# Design review: a nanobody against DsbH

## The starting design

The starting design was a nanobody (VHH) of 118 residues, set against a patch of helices and strands on the disulfide bond reductase DsbH. Every structure here was predicted, and every statement about binding was inferred from those structures rather than measured.

Target sequence: MKKIVLIALFLIGAANLQAQELKWYTDVREAITVSNKEQKPMLMFFTGSDWCGWCIRLQNEVLKTAEFKKWATDNVVLVELDYPRSVPQTPELKSQNNELQQAFGIQGFPTIFFTSAETKDGRVNFKGLGKTGYVAGGPSAWLTVAEGIVHPKKM

Starting design: ELQLVESGGGLVQAGGSLTVSCAASGFDIDSLNMHWSRQAPGKERELVATIYILGDTKYADTVKGRFTISRDNAKNTLYLQMNSLKPEDTAMYYCARSEYLFLGKKYWGQGTQVTVSG

A model of the two together, with the target as the first chain:
Amino acid sequence: MKKIVLIALFLIGAANLQAQELKWYTDVREAITVSNKEQKPMLMFFTGSDWCGWCIRLQNEVLKTAEFKKWATDNVVLVELDYPRSVPQTPELKSQNNELQQAFGIQGFPTIFFTSAETKDGRVNFKGLGKTGYVAGGPSAWLTVAEGIVHPKKM
Amino acid sequence: ELQLVESGGGLVQAGGSLTVSCAASGFDIDSLNMHWSRQAPGKERELVATIYILGDTKYADTVKGRFTISRDNAKNTLYLQMNSLKPEDTAMYYCARSEYLFLGKKYWGQGTQVTVSG
């Protein structure tokens, strides 16, 4: 039993490390379901993937780093809301993203919006936690801001 | 059991100020966008101001710099402070909330009349 348990824990641990790729949801209804089930707020990334220079900087300097991936796995459900200029989107995705941009009053990119959602009587109610954008200083500086939004009592 | 009740309307002289209120029940006013709209006699309803769930605001050009939307989450109450009032601000003022994502409808109160004389 002890040898089997040690081998099983090692194999499970190694498999979990190899499967660390983050899931970025594009369907917000699916993301709401996961957010509620896991009891984690959503990180909504409003971005222009093929034209927004500051969005690309945020991705390269923070969102693609190992530090962000570790923090995000434990703290949020990731949602991408993209507004590309050169790549087509399905009508459903385009309509969803435009509706969400208006609903949250997004006036510039990048915007990272932290929120939870509740469904009551077939309706979705959002609970906004805070927002941020590009923050200089790499993942440590950016995550300090994000942590304060998601877990405000730790400030 | 969602309810929006506007109050604080009345008669005011041009150049004067007035605050209208909207008491909400059945939901938290910081969980959705809240709006003030107005309808003057014989005109279409006009969006006047919006407060977003994180507190950012947006105004119609006709009221920008004169009107302020705000909320008190502890009292679950939305406000519109109207300064430098003009006769053309005379209207029935409505507070509203919007549903999003799932074919939401705005919910409206009964309205409160603001009349600006002279």

Numbering is sequential along each chain and follows no antibody scheme. In CDR1, Asp30 formed a salt bridge with target Lys127, Ser31 paired backbones with target Phe126, and Asn33 hydrogen-bonded to the backbone of target Ala103. In CDR2, Tyr52 and Ile53 lay against target Phe104, Leu54 rested on the strands, and Asp56 paired with target Lys131. CDR3 reached from target Arg123 across to the helices.

Each design was compared with the reference, meaning the best design up to that point.

## CDR3 and the CDR2 strand contacts

Design 1 combined L54S, Y100L and L101Y. Binder Leu54 had touched target Phe113, Gly128, Gly130 and Lys131, binder Tyr100 had met target Ala103, and binder Leu101 had nestled among target Val28, Leu100, Val124 and Phe126. The predicted effect was negative. No reliable pose emerged, so disrupted hydrophobic packing was only a plausible cause, and no single substitution could be blamed.

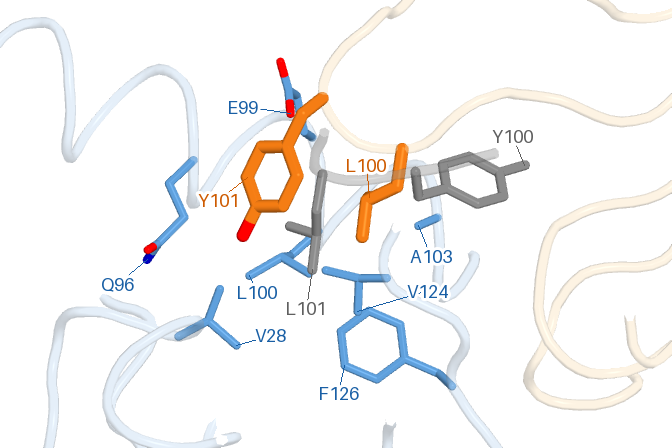
L101Y and Y100L near target Val28, Leu100, Ala103 and Phe126, with old side chains in gray, new ones in orange and target residues in blue. Throughout, dashed lines are the polar contacts of just the one model drawn; a bond that most other predictions lack is treated as absent in the text.

Design 2 made L101F alone, replacing the leucine that occupied that hydrophobic patch and made a backbone hydrogen bond to target Arg29. The prediction was essentially unchanged, and the reference stayed. Phenylalanine kept target Val28, Leu100 and Val124, lost Phe126, and moved its backbone bond to target Glu99. The patch apparently tolerated a ring without rewarding it.

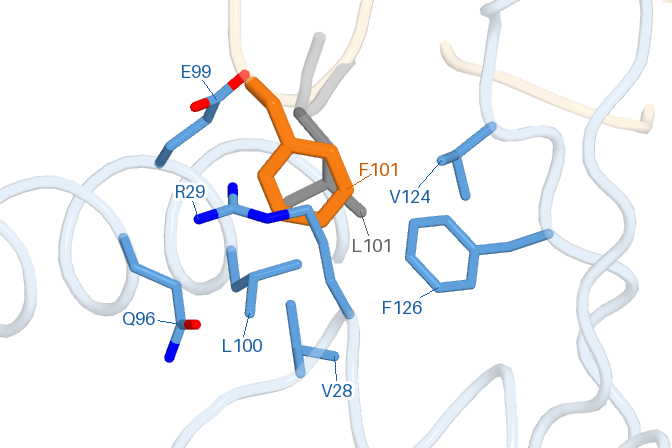
L101F among target Val28, Arg29, Glu99, Leu100 and Val124.

In design 3, D56Q and E99H replaced two binder acids: Asp56, the partner of target Lys131, and Glu99, which lay against target Arg123. This design came out behind in the prediction. It could not be placed with confidence, though removing negative charge opposite two basic residues offered a likely explanation.

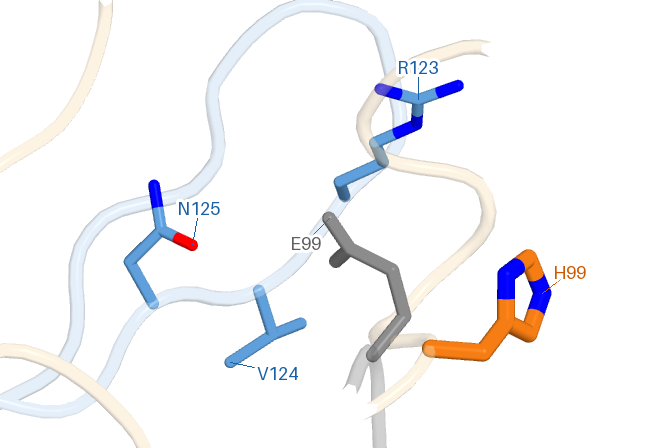
E99H near target Arg123, Val124 and Asn125, with the variant laid onto the earlier design's pose.

Design 4 introduced L103G at a CDR3 position with no steady contact with DsbH. The result was a large predicted gain, and it became the reference. Glycine made no steady contact either, but binder Ser31 now touched target Asn125, and binder Asn33 added a bond to the backbone of target Gln102. Binder Tyr107 let go of target Arg123, and binder Leu101 of target Val28. Glycine may have allowed a loop shape that seated the rest of the nanobody better.

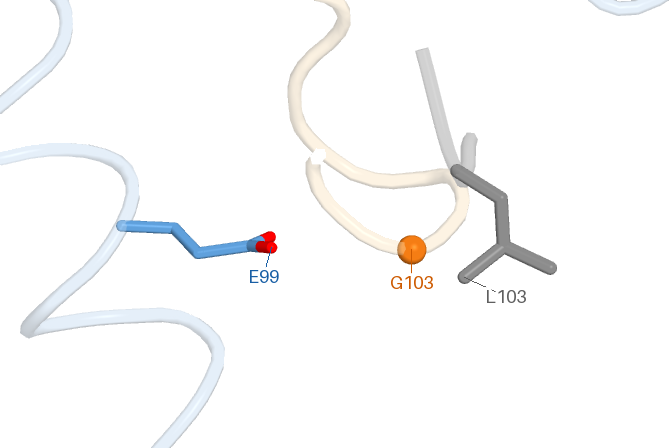
L103G beside target Glu99.

Design 5 added S98T, at another CDR3 residue lacking a stable target contact. It came out ahead in the prediction and was carried forward. Threonine also stayed off the target, while binder Arg97 no longer sat close to target Arg123. The branched side chain may have adjusted the loop and eased repulsion between these positive charges.

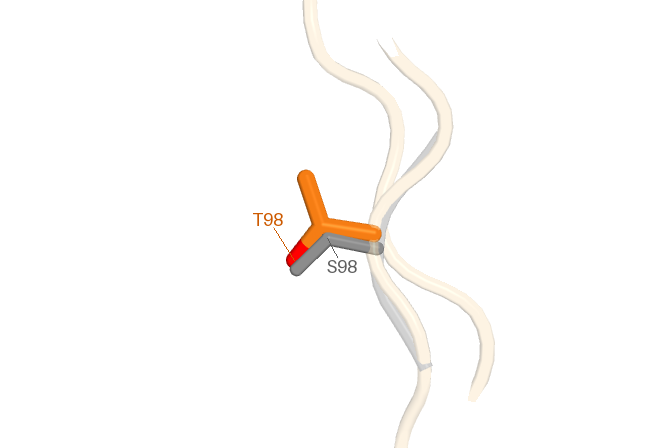
S98T, with no target residue close enough to be drawn.

Design 6 used F102S to remove a ring that had lain against target Arg29, Gly122 and Val124. Predicted binding held level, and the substitution was not kept. Serine made a backbone hydrogen bond to target Glu99, and CDR2 gained packing while CDR1 lost contacts with target Asn125 and Phe126. These shifts may have cancelled out.

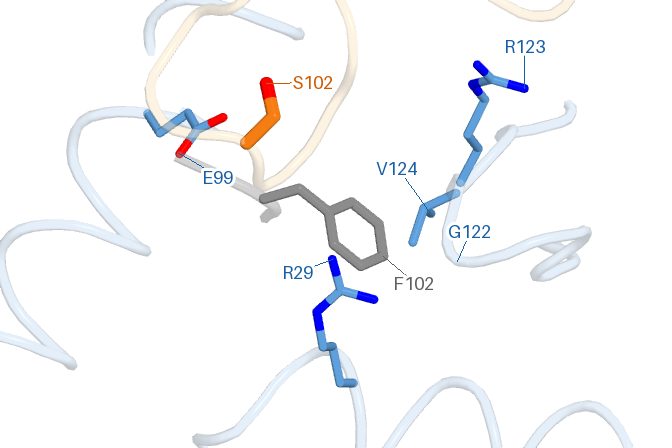
F102S near target Arg29, Glu99, Gly122 and Val124.

Design 7 reversed a charge with E99K. In the reference, binder Glu99 both leaned on target Arg123 and formed a salt bridge with it. A large predicted loss followed, with no dependable pose. Lysine probably turned an attraction into a repulsion, consistent with design 3, which had also lacked this acid.

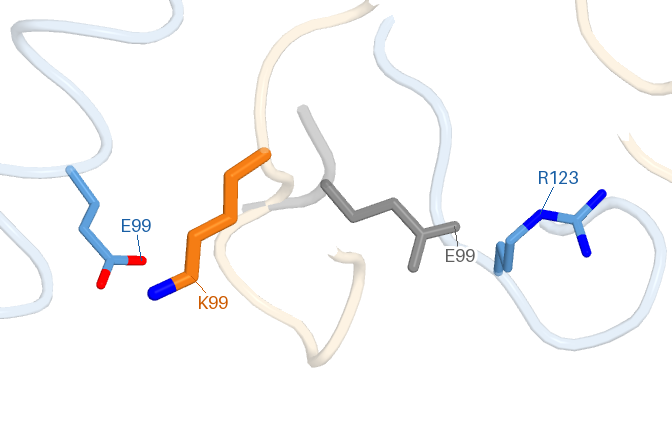
Binder substitution E99K near target Arg123 and the target's own Glu99.

Design 8 paired L54M with G103N. Binder Leu54 had covered target Phe113, Gly128, Gly130 and Lys131, whereas binder Gly103 had no steady partner. The pair was expected to reduce affinity sharply. Methionine kept the strand contacts except Lys131, asparagine only grazed target Glu99, and binder Ser31 lost its hold on target Asn125. A poorer fit on the strands, reduced loop freedom or both could have been responsible.

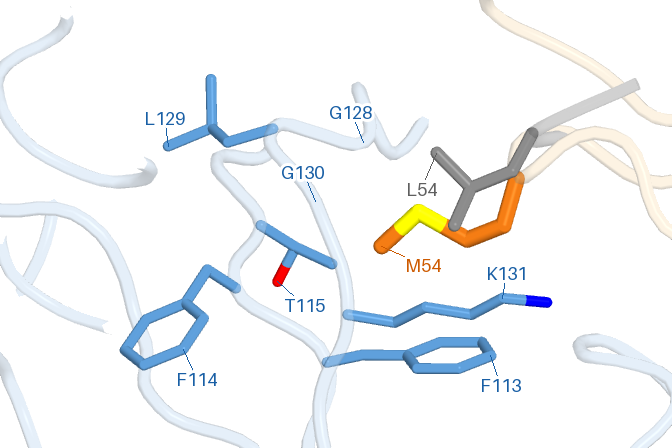
L54M against target Phe113, Gly128, Gly130 and Lys131.

## CDR1 and its neighbouring loops

Design 9 carried D28T and F102D. Binder Asp28 had made no lasting contact, while binder Phe102 had touched target Arg29, Gly122 and Val124. The design fell behind in the prediction. Thr28 remained unengaged, Asp102 just brushed target Glu99, and binder Leu101 lost target Val124. Since serine had been tolerated at position 102, placing an acid near a target acid was a plausible cost, although D28T could have contributed.

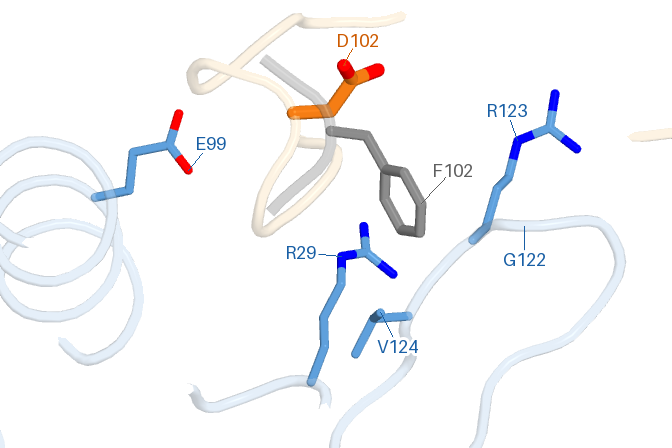
F102D near target Arg29, Glu99, Gly122 and Val124.

Design 10 joined N33Q to G103Y. Binder Asn33 had rested on target Ala103 and bonded to its backbone, and binder Gly103 had no regular contact. The outcome was a predicted loss. Glutamine made only glancing contact with target Gln102 and Ala103, and tyrosine found no steady partner. The longer amide may have fitted poorly, or the loop may again have missed its glycine.

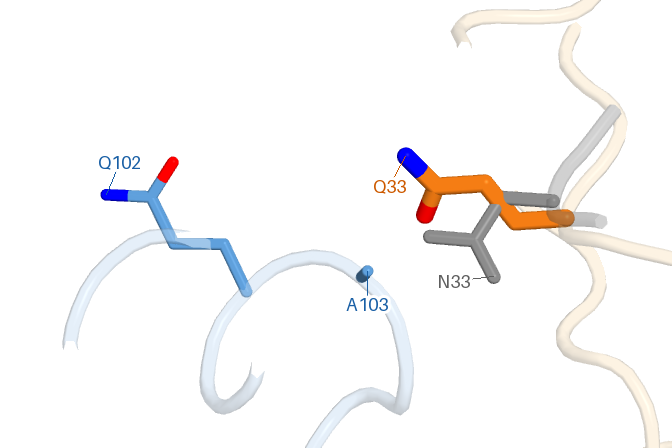
N33Q beside target Gln102 and Ala103.

Design 11 made the single substitution L54V in CDR2, where leucine had spanned target Phe113, Gly128, Gly130 and Lys131. The predicted effect was strongly negative, and no trustworthy pose was obtained. Glycines leave a strand's surface open for a partner's side chain to cover, and the shorter, beta-branched valine probably could not reach across it.

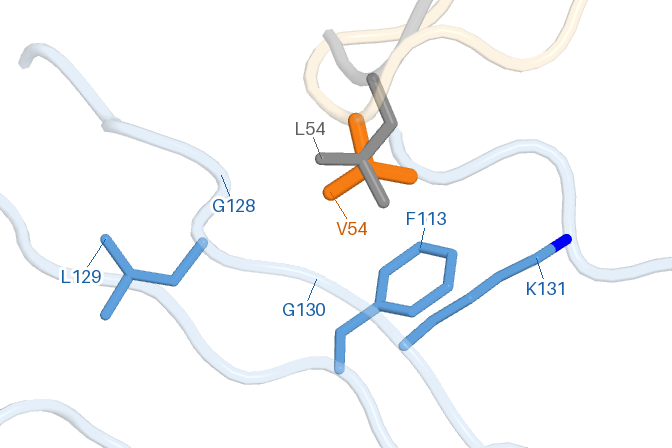
L54V opposite target Phe113, Gly128, Gly130 and Lys131.

Design 12 combined S31T, L32V and F102S. Binder Ser31 had bonded to target Asn125 and the Phe126 backbone, binder Leu32 had touched target Phe126, and binder Phe102 had met target Arg29, Gly122 and Val124. Together they gave a predicted gain, and all three entered the reference. Thr31 preserved the serine's contacts, Val32 shifted to target Asn125, and Ser102 made a backbone bond to target Glu99. Binder Tyr100 also gained target Phe104. F102S alone had been neutral, so the benefit probably involved the CDR1 substitutions, possibly in concert with it.

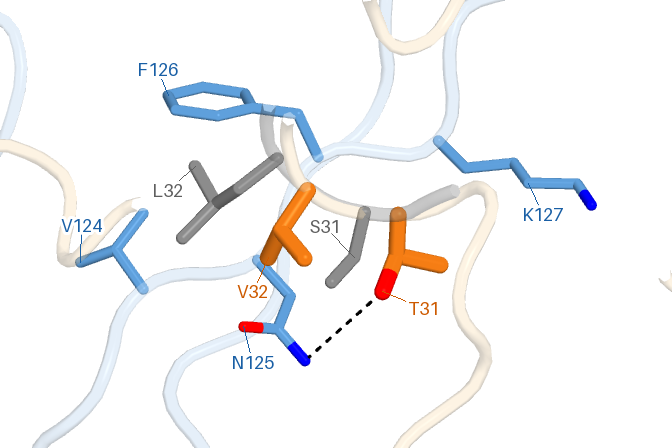
S31T and L32V along target Val124, Asn125, Phe126 and Lys127.

Design 13 altered every CDR, with D30E, Y52Q and Y100M. Binder Asp30 had paired with target Lys127. Both tyrosines had touched target Ala103 and Phe104, with Tyr52 also reaching target Gly105, and Tyr100 target Val124 and Phe126. The combination was expected to reduce affinity. Methionine retained its predecessor's partners, but Glu30 lost the salt bridge and Gln52 merely skimmed the end of the helix. Weaker packing at position 52 was one reasonable suspect, though nothing isolated it.

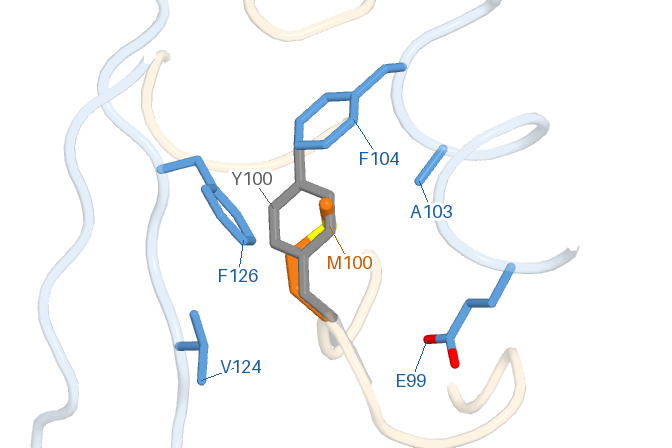
Y100M among target Ala103, Phe104, Val124 and Phe126.

## The helix face and the strand around target Asn125

Design 14 placed G104R where the binder's glycine had only grazed target Glu99. The prediction showed no appreciable change, so glycine stayed. Arginine lay against target Glu99 and Gln102 and formed hydrogen bonds with both. The cost of ordering and desolvating a long, charged side chain may have offset these additions.

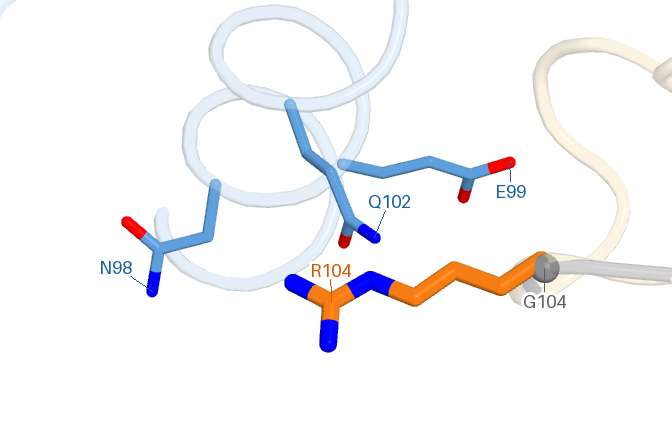
G104R beside target Asn98, Glu99 and Gln102.

Design 15 shortened two CDR1 side chains with T31S and N33A. Thr31 had bonded to target Asn125 and the Phe126 backbone, and Asn33 to the backbone of target Ala103. The pair was expected to enhance affinity, and this design became the reference. Ser31 kept the backbone pairing and still touched Asn125, without the hydrogen bond. Ala33 scarcely reached Ala103, and binder Asp30 lost its salt bridge to target Lys127. These thinner contacts did not explain the gain.

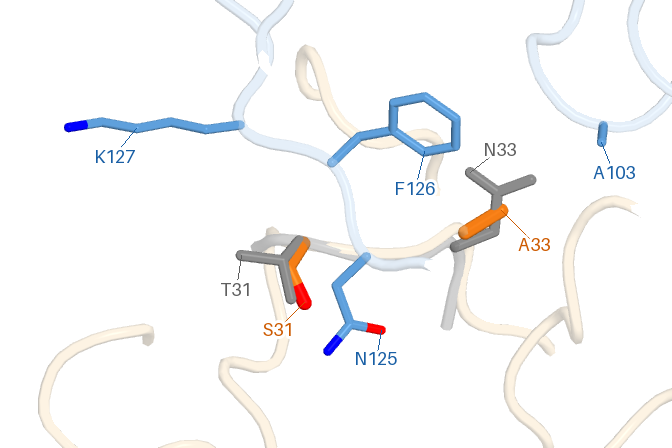
T31S and N33A near target Ala103, Asn125, Phe126 and Lys127.

Design 16 made G104N, again replacing the glycine that lightly touched target Glu99. It came out even in the prediction and was not adopted. Asparagine bonded to the backbone of that glutamate, but binder Leu101 and Ser102 lost their own backbone bonds to it, suggesting an exchange with no net benefit.

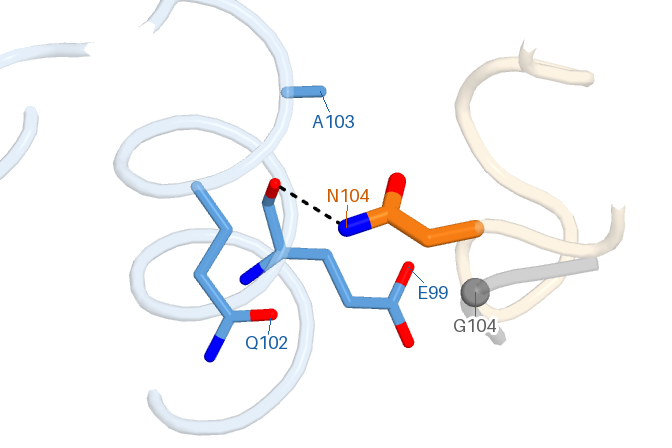
G104N near target Glu99, Gln102 and Ala103.

In design 17, V32W enlarged a binder residue that had rested on target Asn125. The predicted effect was negative. Tryptophan touched target Val124 and bonded to Asn125, and the salt bridge from binder Asp30 returned. However, binder Ser31 lost its backbone pairing with target Phe126, and binder Ile53 lost contact with the same residue. The bulky ring probably pushed CDR1 out of alignment with the strand.

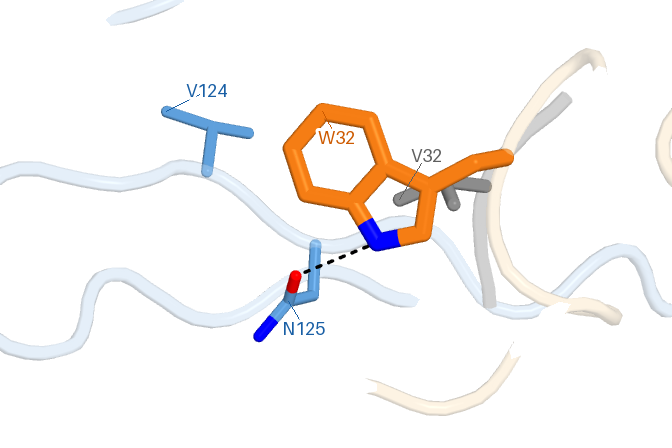
V32W against target Val124 and Asn125.

Design 18 made Y100W, where the binder's tyrosine had sat among target Ala103, Phe104, Val124 and Phe126. It came out behind in the prediction. Tryptophan kept those partners and added target Leu100, but packing was lost between binder Val32 and target Asn125, and between binder Glu99 and target Arg123. The larger ring may have been accommodated at its neighbours' expense.

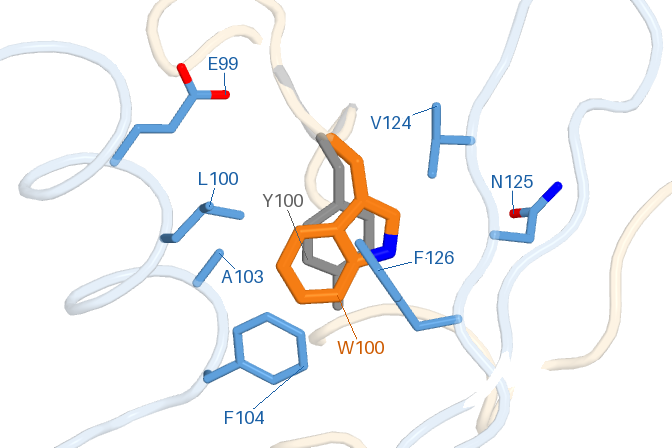
Y100W among target Leu100, Ala103, Phe104, Val124 and Phe126.

## The interface as a whole

Design 15 was the best overall, with a confidently modelled interface and a large predicted gain over the start. It carried L32V, N33A, S98T, F102S and L103G, while position 31 had returned to serine.

Final design: ELQLVESGGGLVQAGGSLTVSCAASGFDIDSVAMHWSRQAPGKERELVATIYILGDTKYADTVKGRFTISRDNAKNTLYLQMNSLKPEDTAMYYCARTEYLSGGKKYWGQGTQVTVSG

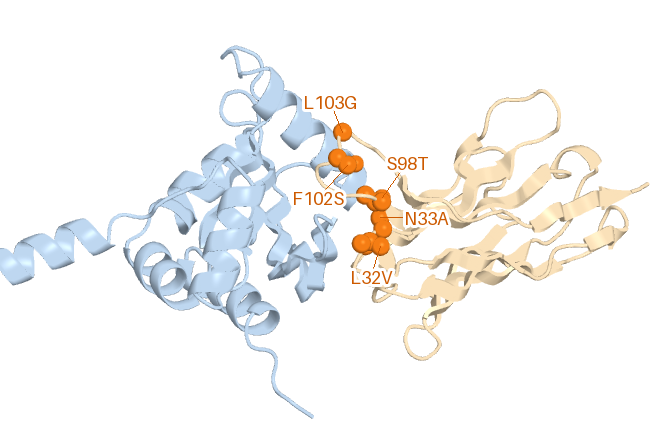
The whole final complex, with the target in pale blue, the binder in pale orange and the side chains that differ from the start as orange spheres.

The predictions favored hydrophobic side chains of well-matched size at the core: binder Leu54 over target Phe113 and the strand glycines, binder Tyr100 between target Phe104 and Phe126, and binder Leu101 by target Val28 and Leu100, where phenylalanine was also tolerated. Support for binder Tyr52 at the helix end was less direct.

Among polar contacts, they favored an acid at binder position 99 facing target Arg123, and backbone pairing between binder position 31 and target Phe126. Binder Asp56 remained opposite target Lys131 but was never changed alone, whereas the salt bridge to target Lys127 appeared dispensable.

Around this core, the predictions preferred small binder residues: above all Gly103, then Thr98 and, within combinations, Val32, Ala33 and Ser102. Binder Arg97 was again near target Arg123 in the final model, so the reason for the Thr98 benefit remained uncertain. Extra contacts from binder position 104 brought no predicted advantage. The binder substitutions to avoid, by these predictions, were valine at 54, lysine at 99, tryptophan at 32 or 100, and probably any larger residue in place of Gly103.